User: The target is a chitinase from flowering plants (Mesangiospermae).

Target sequence: MDTYCTPSTDWPCATGKQYYGRGPIQLTHNYNYGPAGRAINSDLLNNPDLVATDPTISFKTALWFWMTPQANKPSSHDVIIGKWTPSAADTSAGRVPGYGVITNIINGGLECGIGEDSRVADRIGFYKRYCDLFGVSYGDNLDCYNQRPFA

Starting binder: ERIIIHEVVFEIDEDEGTVSLTLRYSDDDDDDDVKTRTVTFPNDDDDNEMFDFLALLSQIVPDDLFEEHFLNV

Computed backbone of the complex, before any changes:
Amino acid sequence: MDTYCTPSTDWPCATGKQYYGRGPIQLTHNYNYGPAGRAINSDLLNNPDLVATDPTISFKTALWFWMTPQANKPSSHDVIIGKWTPSAADTSAGRVPGYGVITNIINGGLECGIGEDSRVADRIGFYKRYCDLFGVSYGDNLDCYNQRPFA
Amino acid sequence: ERIIIHEVVFEIDEDEGTVSLTLRYSDDDDDDDVKTRTVTFPNDDDDNEMFDFLALLSQIVPDDLFEEHFLNV
């Protein structure tokens, strides 16, 4: 049985707890539950079920993910507001500013770099609908069809 | 295309397990015509609409107000 627990001095796993994917962002592993919990002032390491059962905590973890750069990924917020400058590695991978690279941040391993994909098209469709409701431009580079996934 | 945000109200419906966000806003050149829009998200495990809405809000709400209104909920 996979507990999604990685030994960690900073984020030790709580006895009998499993850190499988929960909530809108599928928060997974103790080393993500810990930092997310600290950021939103909720003890998620000892109470991981809250991510799935408490609507406030579910929303706050999604917001935490949206605002938080991780490893070599920028935050999605920084991308969409034009504050992200692609690195040389990003440019080589075809990752450019726009909604498309946000799909790569969120689920690139499954959806990006494989050519046209209906899930990517669906994400773009919903995004355009919200933009249309508020009269806001879609911007450029809406898909990730030819972007190499973030590692 | 820039809009002016007059008010942001964030509400959680614990009984239905949903999150609602209400924006009161006007177009940049006509701040007397205030509009209201409410968006409601179900809390589920595959929430493409939540991220699409966050992408929109990131663009229309000033950075400091965005962080203030959403991170301190």

Model: All structures and outcomes here are computed predictions, not laboratory measurements.

User: What does F66I do in the binder's second helix?

Model: The mutant scores about level with the reference, the starting binder, and is set aside. Phe66 lies against the target's Leu63 and Met67. The smaller isoleucine keeps only Leu63, at no apparent cost.

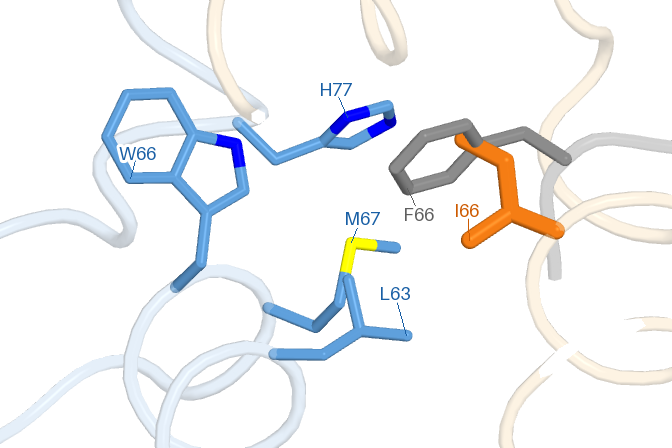
F66I near the target's Leu63 and Met67, with the old side chain gray, the new one orange and target residues blue. The close-ups each come from a single predicted structure, whose polar contacts are dashed; some don't hold up in repeat predictions, and the text doesn't count them.

User: What about F10L in the first strand, with F53I in the first helix?

Model: Predicted binding is essentially unchanged. Leu10 still meets the target's Phe59, and Ile53 its Tyr130, suggesting that aliphatic side chains can cover these rings too.

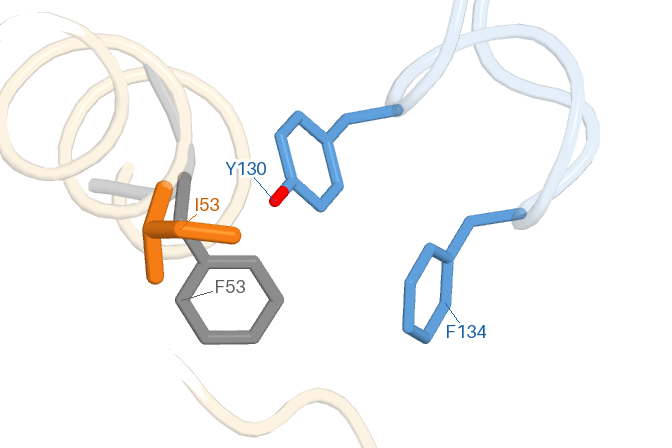
F53I beside the target's Tyr130 and Phe134.

User: And D52E, in the first helix?

Model: The modelled interaction gets stronger, and this mutant becomes the reference. Asp52 hydrogen-bonds to the target's Tyr99 and sits among Phe126, Tyr127 and Tyr130. Glutamate gives up a hydrogen bond to the Tyr127 backbone but keeps those contacts and adds a salt bridge to Arg123. Its extra methylene probably brings the charge within reach.

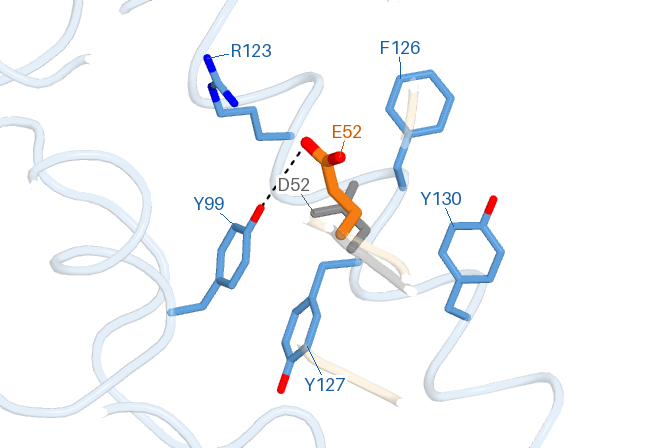
D52E among the target's Tyr99, Arg123, Phe126, Tyr127 and Tyr130.

User: How does F53L fare with L71F, in the second helix?

Model: The pair makes no real difference to the prediction, so the reference stays. Leu53 maintains contact with the target's Tyr130. Leu71 rests on the target's Leu63, whereas phenylalanine only grazes Ala39, Ile40 and Lys60.

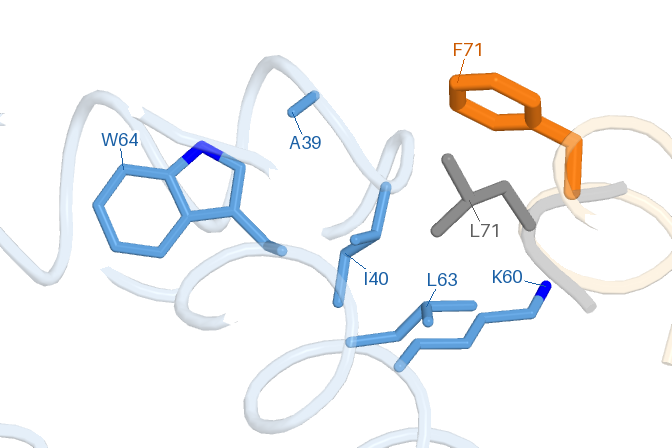
L71F with the target's Ala39, Ile40, Lys60 and Leu63.

User: What happens with I3V, in the first strand?

Model: It scores much like the reference. Ile3 touches the target's Phe134, while the shorter valine has no lasting partner, so that contact seems dispensable.

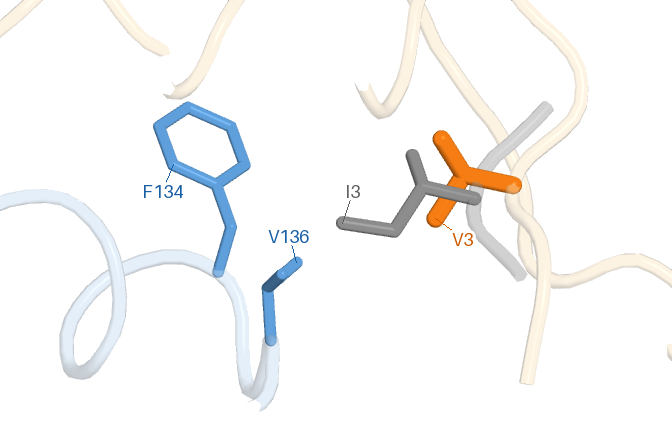
I3V near the target's Phe134 and Val136.

User: And reversing a loop charge with E14R?

Model: The modelled interface holds steady. Glu14 just brushes the target's Pro55, and arginine forms a salt bridge with Asp54. Competition from water may leave such a pair worth little.

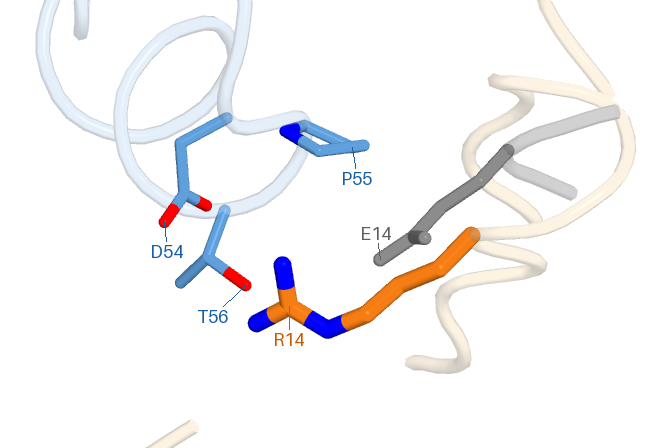
E14R beside the target's Asp54, Pro55 and Thr56.

User: What about F10P together with F51L, in the first helix?

Model: This mutant is predicted to bind more tightly and replaces the reference. Pro10 retains the target's Phe59 and adds Pro55, while the binder's Val8 gains Phe59 and its Ile12 gains Thr53 and Asp54. Leu51 occupies the same hydrophobic pocket as phenylalanine, lined by the target's Ile25, Phe65, Trp66 and Ile106. The strand may sit closer, or leucine may fit better, but neither mutation can be credited alone.

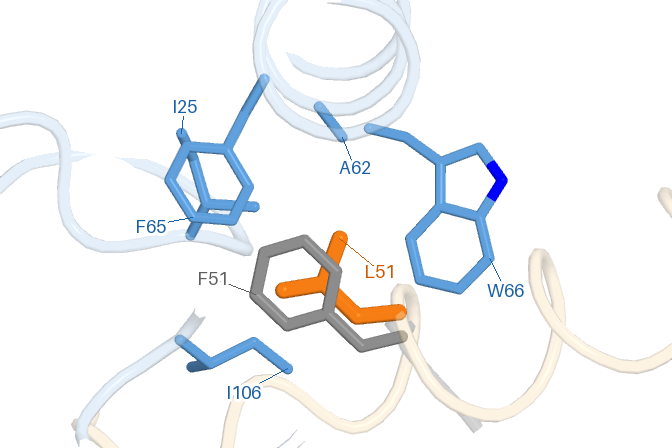
F51L among the target's Ile25, Ala62, Phe65, Trp66 and Ile106.

User: What does F41S do in the third strand?

Model: It is predicted to impair binding and is dropped. Phe41 only skims the target's Tyr130, and serine makes no stable contact. However, the binder's Val8 and Pro10 lose the target's Phe59, and its Asn48 loses a hydrogen bond to Arg123. The ring may therefore support the binder's own shape.

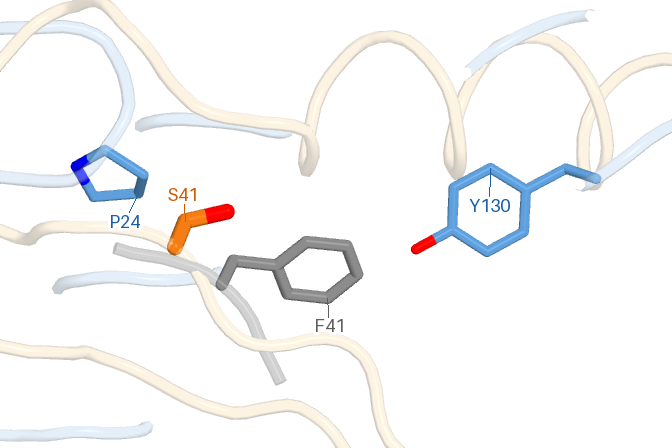
F41S with the target's Pro24 and Tyr130.

User: And N48D, in the loop before the first helix?

Model: Predicted affinity stays about the same. Asn48's hydrogen bond to the target's Arg123 becomes a salt bridge. The binder's Glu52 already pairs with that arginine, which may limit the value of another charge.

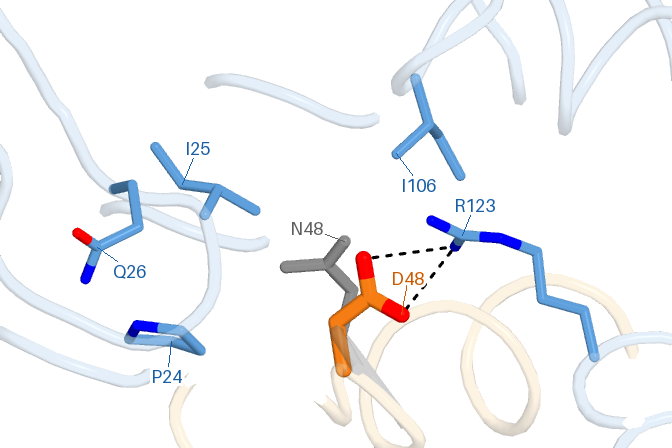
N48D near the target's Pro24, Gln26 and Arg123.

User: How does L71E fare?

Model: The modelled interface improves, making this the new reference. In the preceding reference, Leu71 makes only glancing contact with the target's Leu63, and glutamate is similarly marginal at Lys60. Elsewhere, the binder's Asp46 gains a backbone hydrogen bond to Arg123, and its Asp47 meets Phe126, though close to the like-charged Asp122. A polar residue may suit this position, but the local contacts do not explain the gain.

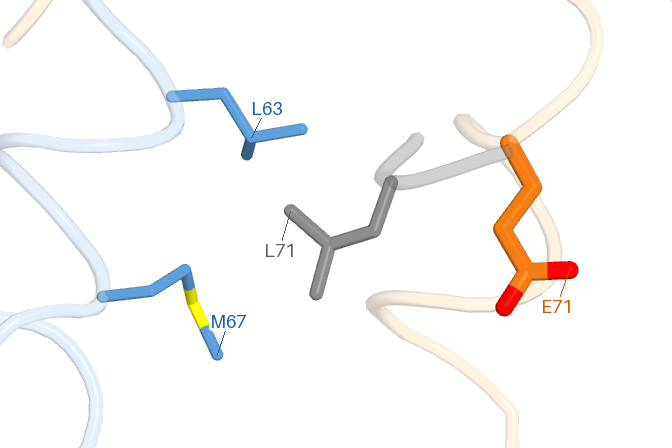
L71E near the target's Leu63 and Met67.

User: What about E67R, in the same helix?

Model: The mutant is predicted to bind far more weakly and is discarded. Arginine keeps Glu67's contact with the target's Met67 and adds a salt bridge to Asp78. Yet the binder's Phe66 loses Leu63, its Val73 loses Phe59, and its Val19 loses Pro24. The new pairing may pull the helix from its hydrophobic seat.

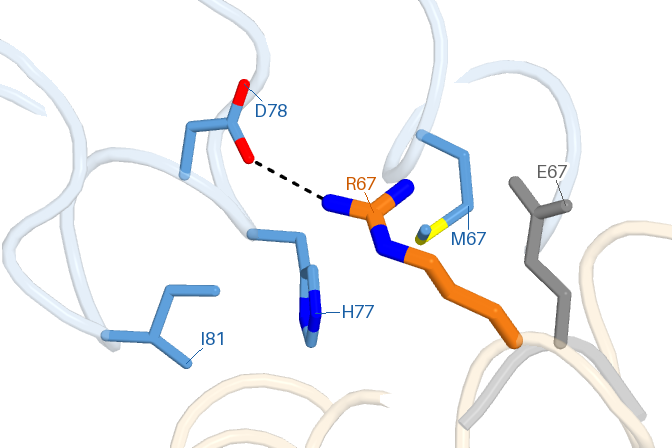
E67R with the target's Met67, His77, Asp78 and Ile81.

User: And Q59V, in the first helix?

Model: The prediction hardly moves. Valine preserves Gln59's contact with the target's Ile80 but cannot hydrogen-bond to Tyr127, so that bond appears optional.

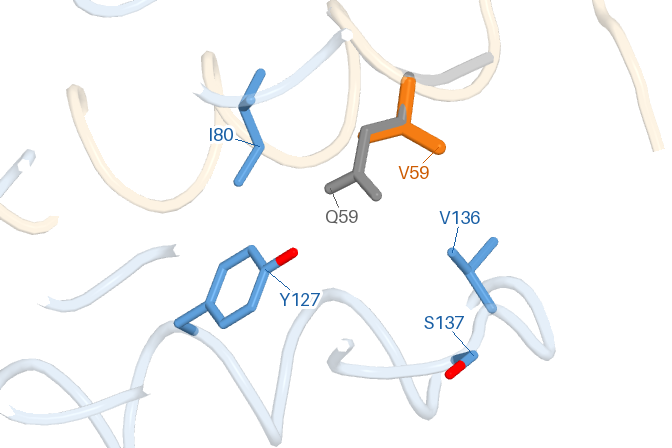
Q59V near the target's Ile80 and Tyr127.

User: What happens when E14F is combined with V39E, in the third strand?

Model: The modelled interaction gets much weaker, so neither is kept. Glu14 scarcely reaches the target's Thr53, while phenylalanine leans on Pro55. Glu39 still meets the target's Tyr130, but puts a charge where valine offered a nonpolar surface. The binder's Val8 also loses Phe59, and its Asp46 loses Arg123. The charge is a plausible cause, though this pair cannot establish that.

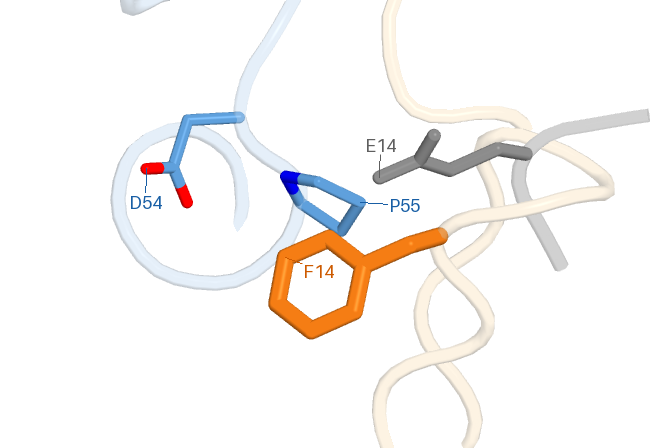
E14F by the target's Asp54 and Pro55, with the old binder laid onto the new pose.

User: What does D45Y do in the loop before the first helix?

Model: The modelled interface deteriorates sharply, and the reference stands. Asp45 lightly touches the target's Gly23, Pro24 and Gln26, whereas tyrosine finds no steady partner. The binder shifts, its Val8, Pro10 and Ile12 losing Phe59, Pro55 and Thr53 respectively. This loop may not accommodate the bulky ring.

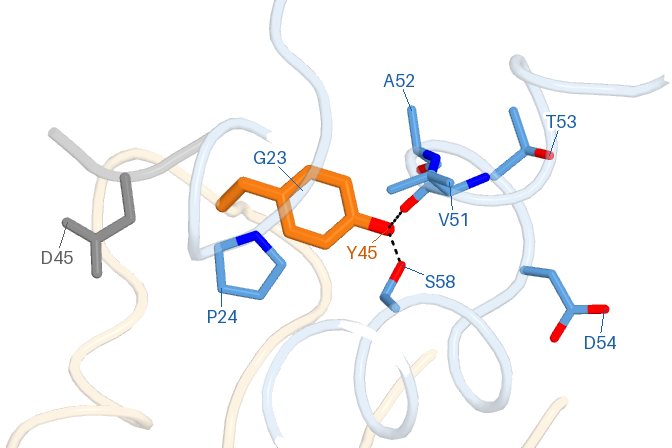
D45Y near the target's Gly23, Pro24 and Ala52.

User: How about N43M in that loop, with S58A in the first helix?

Model: This mutant scores below the reference and is dropped. Asn43 hydrogen-bonds to the backbone of the target's Gly23 and Ala52, and methionine trades those bonds for contacts with Pro24, Pro55, Ser58 and Phe59. The binder's Ser58 hydrogen-bonds to the target's Trp66 and His77, which alanine's side chain cannot do. Either loss could be responsible.

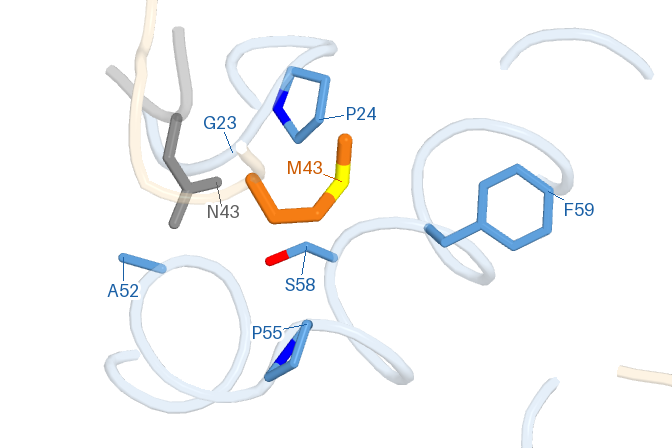
N43M among the target's Gly23, Pro24, Ala52, Pro55, Ser58 and Phe59.

User: And D46N in that loop, with F70L in the second helix?

Model: Predicted binding is about even with the reference. Asn46 keeps the hydrogen bond to the target's Arg123, which uses the backbone and so need not depend on charge. Leu70 covers the target's Phe59 and Leu63, as phenylalanine does.

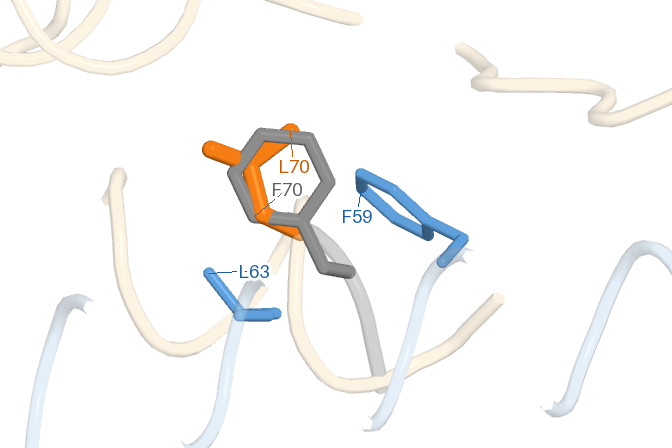
F70L, from the mutant with D46N, beside the target's Phe59 and Leu63.

User: What about E14F with F70L?

Model: The mutant scores on a par with the reference, which stays. Phe14 settles against the target's Thr53, while Leu70 keeps Leu63 but loses Phe59. Since E14F is tolerated here, V39E is the likelier cause of the earlier large drop, although it is never tested alone.

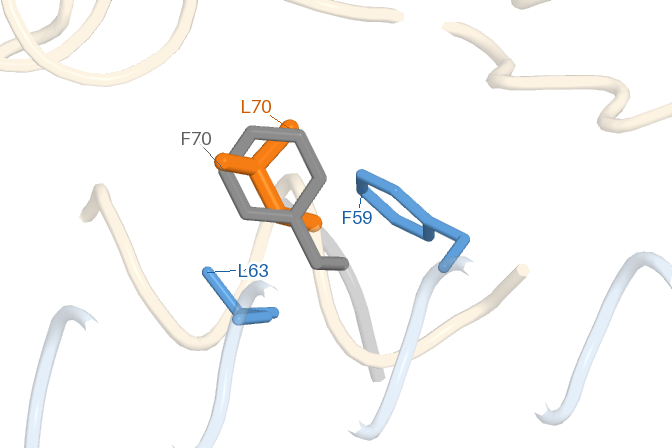
F70L, from the mutant with E14F, near the target's Phe59 and Leu63.

User: Which design is best overall?

Model: The one carrying F10P, F51L, D52E and L71E, which is predicted to bind far more tightly than the starting binder.

Final sequence: ERIIIHEVVPEIDEDEGTVSLTLRYSDDDDDDDVKTRTVTFPNDDDDNEMLEFLALLSQIVPDDLFEEHFENV

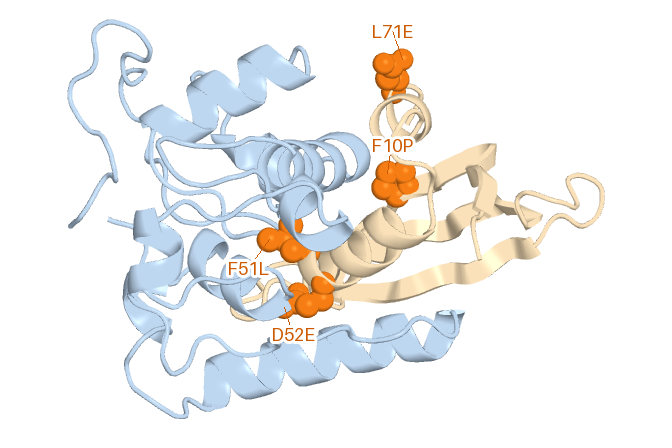
The final complex, with the target pale blue, the binder pale orange and side chains that differ from the start as orange spheres.

User: What does this target want from a binder?

Model: The predictions favor a largely hydrophobic first helix with well-placed polar groups. The binder's Leu51 fills the pocket around the target's Ile25, Phe65, Trp66 and Ile106, and Glu52 is long enough to reach both Tyr99 and Arg123. Nonpolar residues at binder positions 39, 53 and 56 cover the target's Tyr130, while those at 8, 10, 66 and 70 cover its Phe59 and Leu63. Smaller aliphatic side chains are tolerated at 53, 66 and 70, and glutamate is preferred at 71.

The predictions also favor retaining the binder's Phe41 and the hydrogen-bonding pair Asn43 and Ser58. They disfavor tyrosine at 45, arginine at 67 and probably glutamate at 39. A new salt bridge does not guarantee a predicted gain, especially when hydrophobic contacts are lost with it.